The target is a eukaryotic cysteine proteinase inhibitor.

Target sequence: MAAGGVRQSEGFQNSLEIEDLARFAVDDYNKKQNGLLELKKVTNVKEQVVAGTMYYITLEAAEGGQKKVYEAKVWVKPWMNFKEVQEFKLLGDA

Starting minibinder sequence: GEEEEEEEEEIEEITYQLGKNIRIMLLYEAGELDPDNPMSEAEYIALRAYVARQMRRLAALAQ

The two are predicted to dock like this:
């Protein structure tokens, strides 16, 4: 298997760790953009082995009652207690 | 019960993360980790310590 490939995460949608990362990403977005998104659910997760793990989290979040789909790119290095949202983008309507 | 289910979930999660973290260690040691995001020696030492802690936690849960 080629190093650094993006792969579907096993057990991804119900993992406590994945849900925590999704909340982290939404909170980060709200802080940076002065937004009011409320995380509703994670619908997909992909991951990539780098110097750490790069998670690509597809999530549904609502603002003003309107639910939309986003993708958050989150880099995690647990041995450094490090996580960082690399990108948070709107994909479309839910 | 609920306690046994939580331990089984923790074992599964640690096992999965351990596999990824060991792979990162081996890539670093082989000089094959992505050069655009290099790992310092200090960070590698921290990763090794983290992996050792994961192994110890997994052993404790398995008894």
């Amino acid at each position: 298997m080629a190093a650094g490939g993006v792969r579907q995460s096993e057990g991804f949608q119900n993992s406590l760790e994945i849900e925590d990362l999704a909340r982290f990403a939404v909170d980060d977005y709200n802080k940076k953009q002065n937004g009011l998104l409320e995380l509703k659910k994670v619908t997909n997760v992909k991951e990539q082995v780098v110097a750490g793990t790069m998670y690509y989290i597809t999530l549904e979040a609502a603002e003003g009652g309107q639910k939309k789909v986003y993708e958050a790119k989150v880099w995690v290095k647990p041995w450094m207690n490090f996580k960082e949202v690399q990108e948070f983008k709107l994909l479309g309507d839910a | 019960g609920e306690e046994e289910e939580e331990e089984e979930e923790e074992i599964e999660e640690i096992t999965y993360q351990l596999g990824k973290n060991i792979r990162i260690m081996l890539l670093y040691e082989a000089g094959e980790l992505d050069p655009d995001n290099p790992m310092s020696e200090a960070e590698y030492i921290a990763l090794r310590a983290y992996v050792a802690r994961q192994m110890r936690r997994l052993a404790a849960l398995a008894q």

All structures and outcomes here are computed rather than measured, with each effect judged by comparing predicted interfaces.

Carrying R23Q/L27I, the binder probably binds about as well as the starting design, which serves as the template, the best design so far. Both positions lie in the binder's first helix. R23 only brushes the target's N-terminal residues and V49, and Q23 is similarly peripheral. I27 settles against target A3, which leucine merely grazed, but this brings no net gain and the template stays.

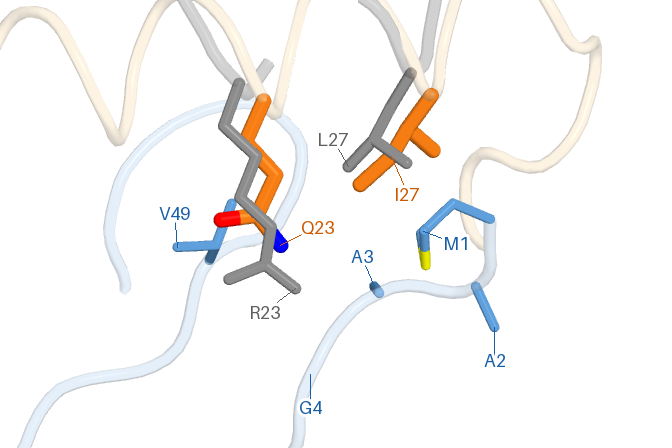
R23Q/L27I near target M1 to G4 and V49, with old side chains in gray, new ones in orange and target residues in blue. Dashes in these pictures mark polar contacts in a single prediction; the text goes by what most predictions agree on, which may be fewer bonds.

The R23G/M39Y variant should bind much less tightly than the template. In the binder's loop, M39 normally rests against target A51 and W79, where a stiffer, bulkier tyrosine may not fit. Glycine at position 23 could also weaken the first helix. The variant cannot be placed reliably on the target, so both explanations are conjecture.

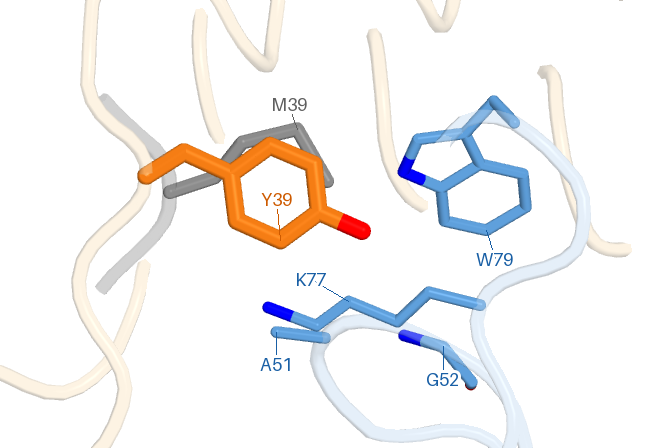
M39Y beside target A51, G52, K77 and W79.

Following R23A/L47T, the binder is predicted to bind far less tightly, and no dependable complex emerges. L47, in the second helix, lies against target W79, and the shorter, more polar threonine may cover that ring poorly while also suiting a helix less well. Alanine removes most of the lightly engaged R23 side chain, and the two effects cannot be separated.

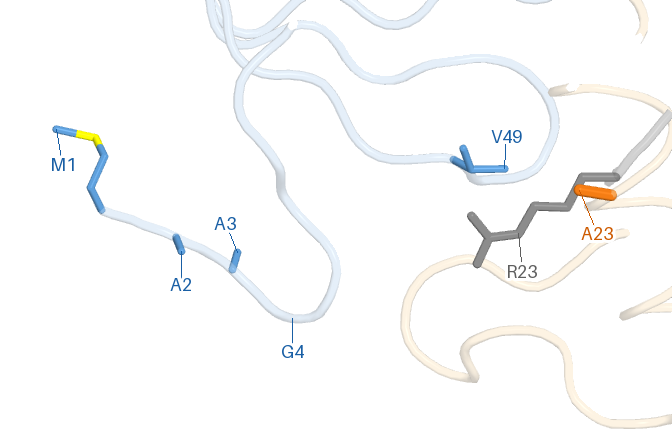
R23A near target M1 to G4 and V49.

The K20R/N21W variant's predicted binding falls far short of the template's. In the first helix, K20 forms a salt bridge with target E47 and hydrogen bonds to target T53 and Y55, while binder N21 leans on target W79. Arginine keeps the charge but changes its reach and shape, and tryptophan adds considerable bulk. Either could disturb the fit, although the new arrangement is too uncertain to tell.

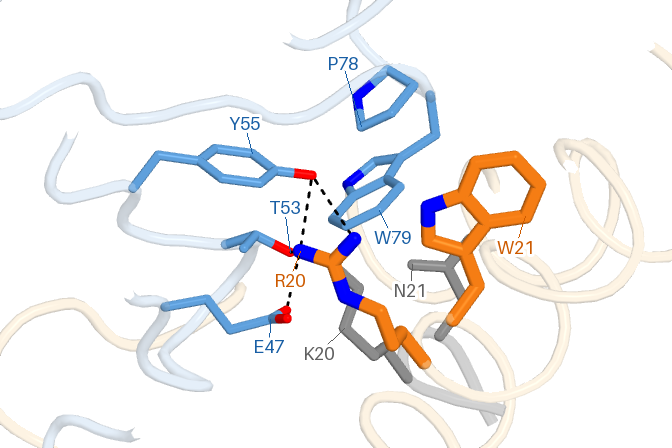
K20R/N21W with target E47, T53, Y55, P78 and W79.

With I24S/L27I, the design is probably a stronger binder than the template. In the first helix, I24 made nonpolar contact with target V49, G52 and W79. S24 instead hydrogen bonds to the backbone of target V50 and G52, and I27 sits firmly against V49, which leucine only skimmed. Elsewhere, binder N37 gains a hydrogen bond to target Q86, while binder K20 loses its bond to target T53. A small hydroxyl plausibly suits the exposed backbone of this target loop, though serine is never tested alone. This variant becomes the template.

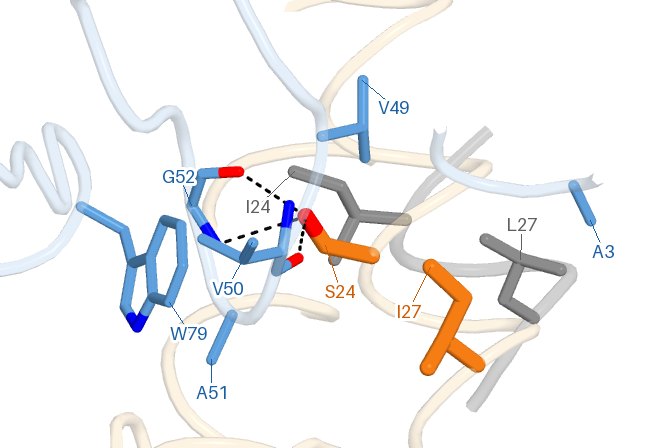
I24S/L27I with target A3, V49 to G52 and W79.

The K20A/P38I variant should hold the target much more weakly than the new template, and its position on the target is unresolved. Alanine cannot reproduce K20's salt bridge to target E47 or its hydrogen bond to target Y55. P38 has only faint contact with the target, but replacing a proline may also loosen the binder's loop.

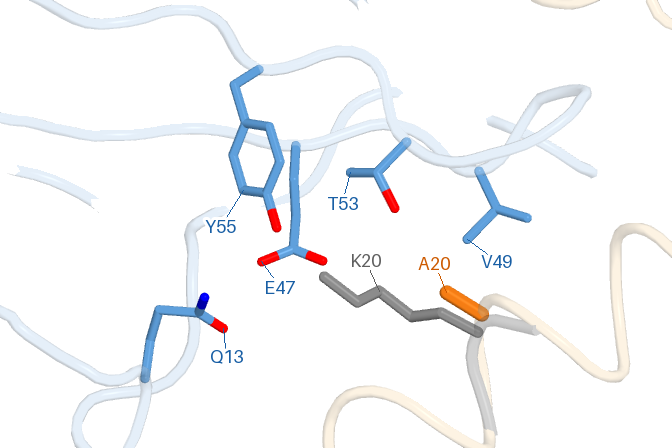
K20A, overlaid on the template's pose, with target Q13, E47, V49, T53 and Y55.

After D36S/E43R, the binder is expected to bind far less tightly. Its loop residue D36 sits at the fringe of the interface, whereas E43, in the second helix, pairs with target K77 and also contacts W79 and M80. Arginine would bring a positive charge up to that lysine. Repulsion is a reasonable guess, but there is no trustworthy complex to check it against.

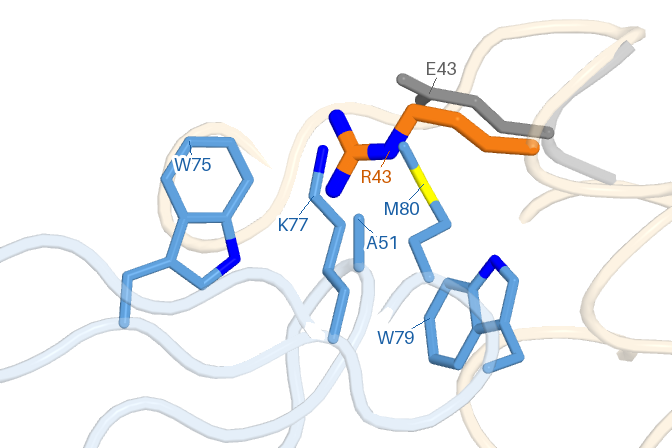
E43R, overlaid on the template's pose, with target A51, W75, K77, W79 and M80.

In modelled binding, Y16T/E43D greatly underperforms the template. Y16, in the first helix, lies against target E10, F12 and E47 and hydrogen bonds to E47, while threonine makes no lasting contact. D43 keeps the salt bridge to target K77 and still engages W79, though no longer M80. The lost aromatic ring looks costly, but the shorter acid may contribute too.

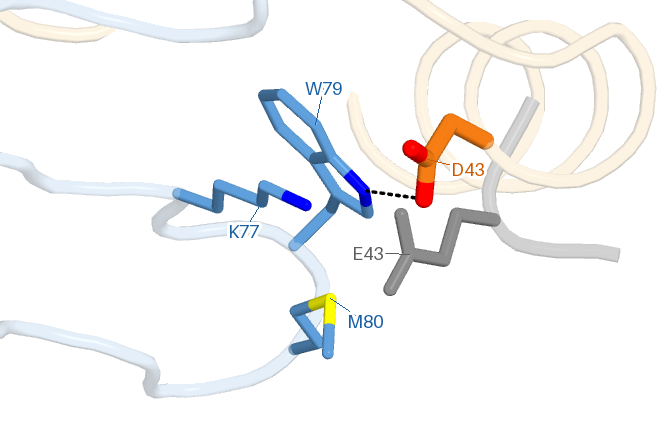
E43D beside target K77, W79 and M80.

Carrying D36H/L47E, the binder is probably about as strong as the template. H36 remains at the edge of the interface, near target W75. The new glutamate at binder position 47 rests on target W79 as leucine did, perhaps through its methylene groups, so this contact does not seem to demand a fully hydrophobic residue. Neither mutation is carried forward.

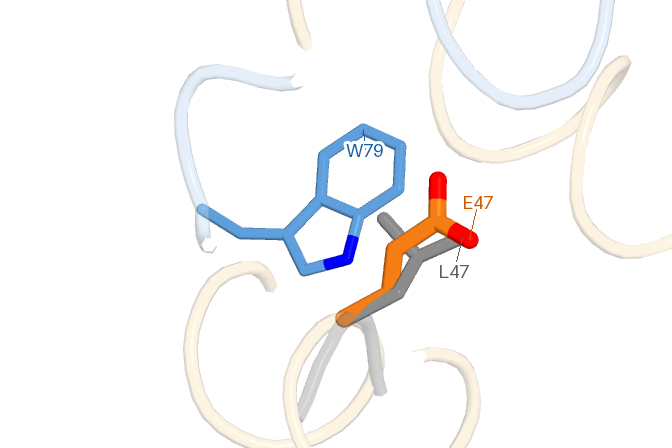
L47E beside target W79.

The E13A/L47R variant should bind far more weakly than the template, and it finds no convincing placement. In the first helix, alanine removes an acid that sits unfavorably near target E17, but also gives up its hydrogen bond to the backbone of target N14. Arginine replaces the leucine against target W79. Since glutamate was tolerated there, the loss of leucine alone is an unlikely explanation.

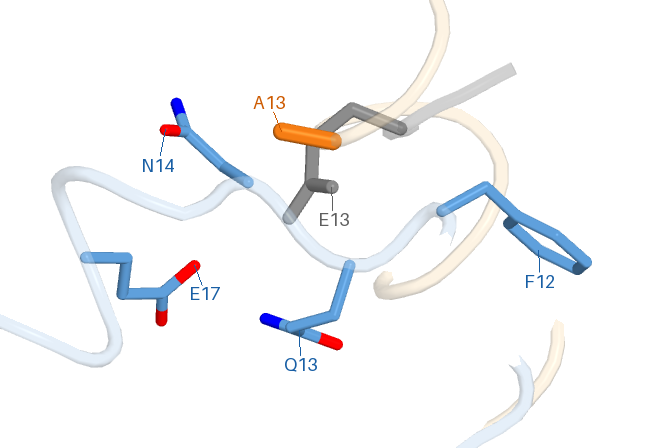
E13A near target F12, Q13, N14 and E17.

Following M39F/E43D, the binder is predicted to bind less tightly. F39 keeps the loop's contact with target A51 but loses methionine's contact with W79. D43 again preserves the salt bridge to target K77 while shifting its packing from M80 to W79. The flexible methionine and longer glutamate may simply follow this surface better.

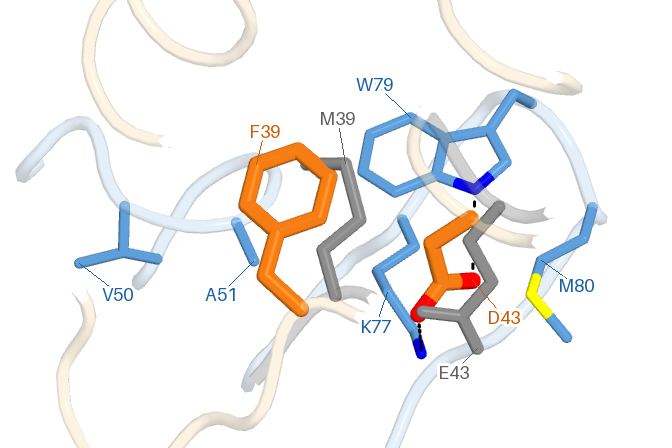
M39F/E43D with target V50, A51, K77, W79 and M80.

The Q17D/L47I variant's computed binding is far poorer than the template's. Binder Q17, in the first helix, lies loosely near target Q13, E17 and Y55, whereas D17 only grazes target P78. I47 still meets target W79 and adds A51, but the whole binder shifts, and its Y16 loses packing against target E10 and E47. An added acid near target E17 may encourage that displacement.

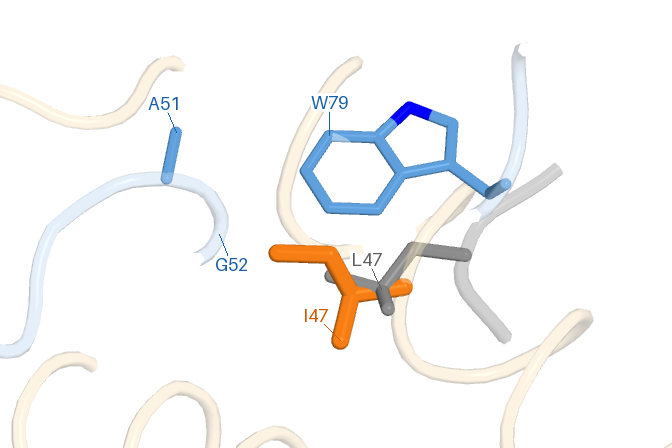
L47I with target A51, G52 and W79.

With E13H/E43T, the design is probably a much weaker binder than the template. Histidine replaces the glutamate that bonds to the backbone of target N14, and threonine cannot form E43's salt bridge with target K77. The new contacts cannot be read reliably, but the result is consistent with a need for an acid at binder position 43.

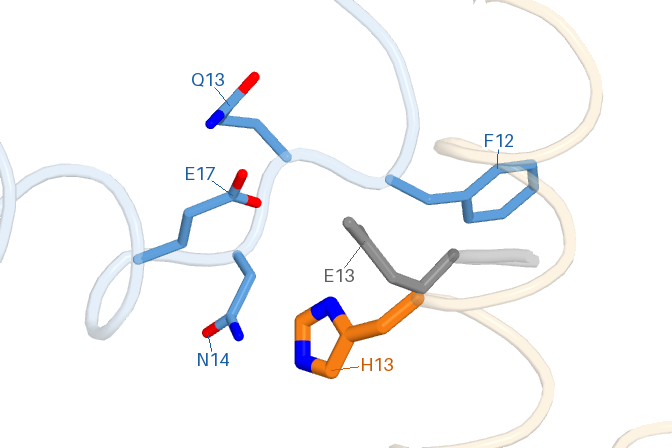
E13H near target F12, Q13, N14 and E17.

The E12A/L33A variant should bind much less tightly than the template. E12, in the first helix, only skims target F12, while L33 in the loop covers target A51. Neither alanine keeps a steady contact, and binder N37 loses its hydrogen bond to target Q86. Leucine may help seat the entire loop, although its role is not isolated here.

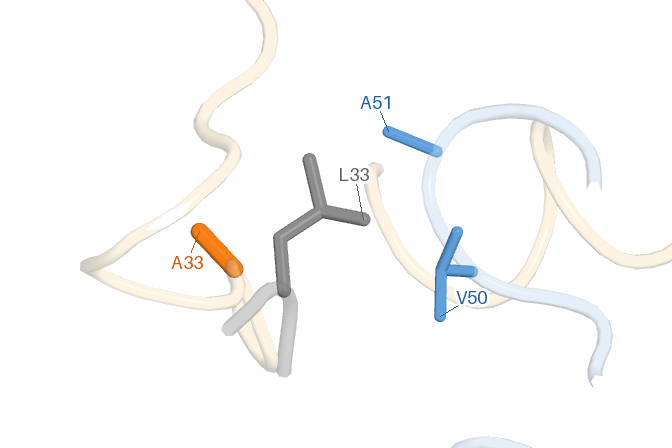
L33A beside target V50 and A51.

After Y16F/Q17L, the binder is expected to hold the target far less tightly. F16 lacks the hydroxyl that bonded to target E47, and it also leaves tyrosine's place against target E10 and F12, merely brushing Q13. L17 loses even glutamine's light contacts. The hydroxyl may be what holds the ring in position, though the leucine could share responsibility.

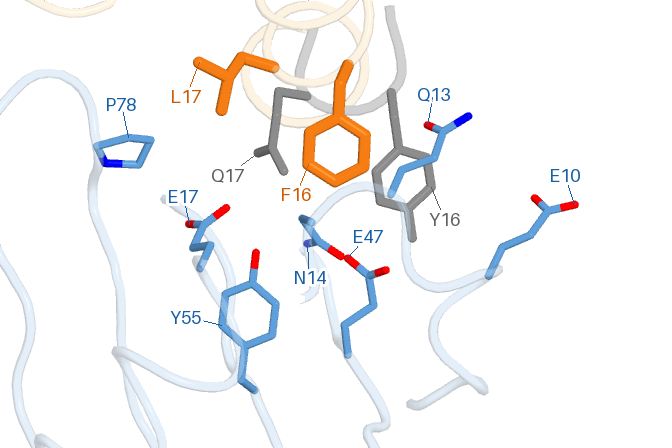
Y16F/Q17L with target E10, Q13, E17, E47 and Y55.

In predicted binding, Q17K/R23Q outperforms the template. K17 turns a glancing contact into a salt bridge with target E17. In this template, binder R23 lies against target V49 but close to the positive R7, and Q23 keeps the packing without the like charge. Both mutations plausibly improve the charge match, so neither takes sole credit. This variant becomes the template.

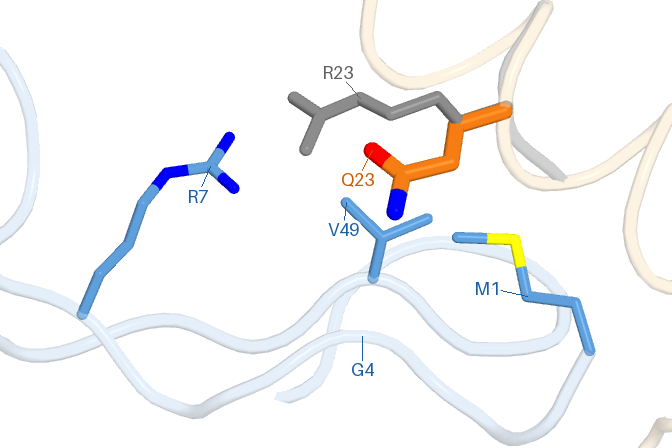
R23Q with target M1, G4, R7 and V49.

Carrying Y16N/N37I, the binder is probably weaker than this latest template. N16 loses all of tyrosine's contacts with target E10, F12 and E47, and binder K20 loses its hydrogen bond to target Y55. In the loop, I37 gives up the hydrogen bond to target Q86 but spreads from W75 onto V50 and M54. That extra nonpolar contact apparently does not cover the losses.

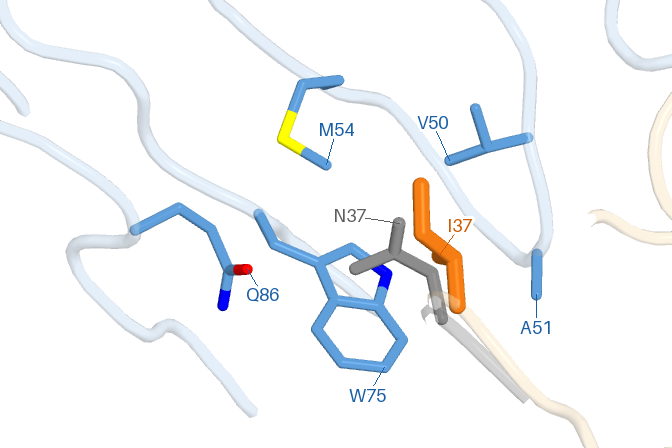
N37I with target V50, A51, M54, W75 and Q86.

The A30W/L47F variant should bind far less tightly than the template. A30, in the first helix, just reaches target M1, and tryptophan finds no stable partner there. F47 meets target W79 as leucine did. Hydrogen bonds disappear elsewhere, from binder Y16, E32 and N37 to target E10, M1 and Q86 respectively, but the contacts at the mutated sites do not explain so large a drop.

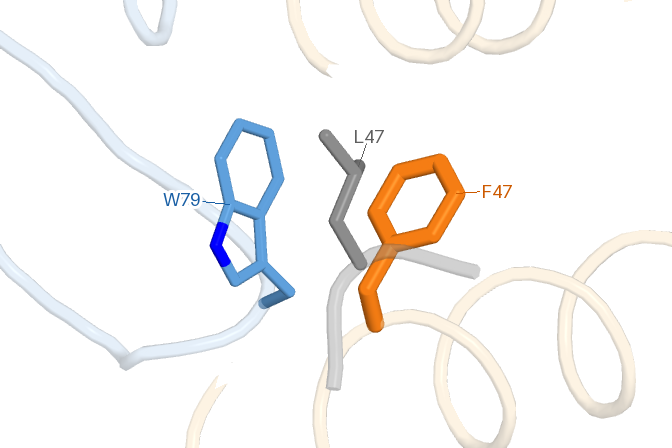
L47F beside target W79.

The best design overall carries Q17K/R23Q/I24S/L27I. Its interface is modelled with confidence, and it is predicted to bind far better than the starting design.

Final sequence: GEEEEEEEEEIEEITYKLGKNIQSMLIYEAGELDPDNPMSEAEYIALRAYVARQMRRLAALAQ

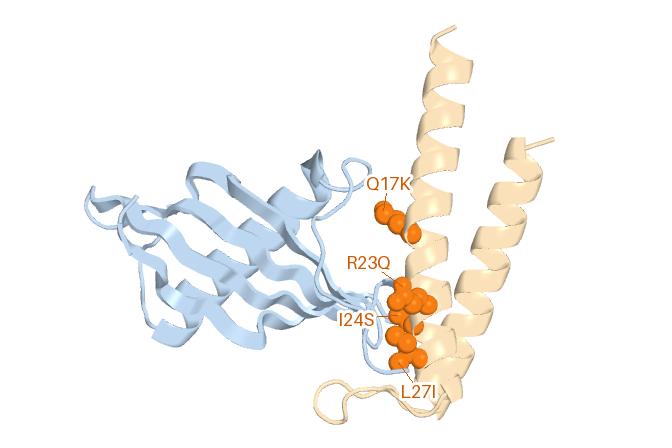
The final complex, with the target in pale blue, the binder in pale orange and the Q17K/R23Q/I24S/L27I side chains as orange spheres.

Against this target, the predictions favor a first helix that matches the local charges and hydrogen bonding groups. That means tyrosine at binder position 16 for target E10, F12 and E47, lysine at 17 for target E17, and lysine at 20 for target E47 and Y55. Further along, they favor a neutral glutamine at 23 near target R7 and V49, a small hydroxyl at 24 for the backbone of target V50 and G52, and isoleucine at 27 against target A3 and V49.

In the binder's loop, the favored residues are the nonpolar L33 and M39 around target A51, with N37 reaching target W75 and Q86. The second helix supplies E43 to pair with target K77, while binder L47 and Y50 join M39 around target W79. Position 47 also accepts glutamate in one variant.

The predictions argue against replacing binder Y16, K20 or E43, even with close relatives. They also disfavor an acid at 17, glycine or alanine at 23, a trimmed side chain at 33 and an aromatic ring at 39. Because every variant carries a pair of mutations, each of these preferences is an inference about an individual position.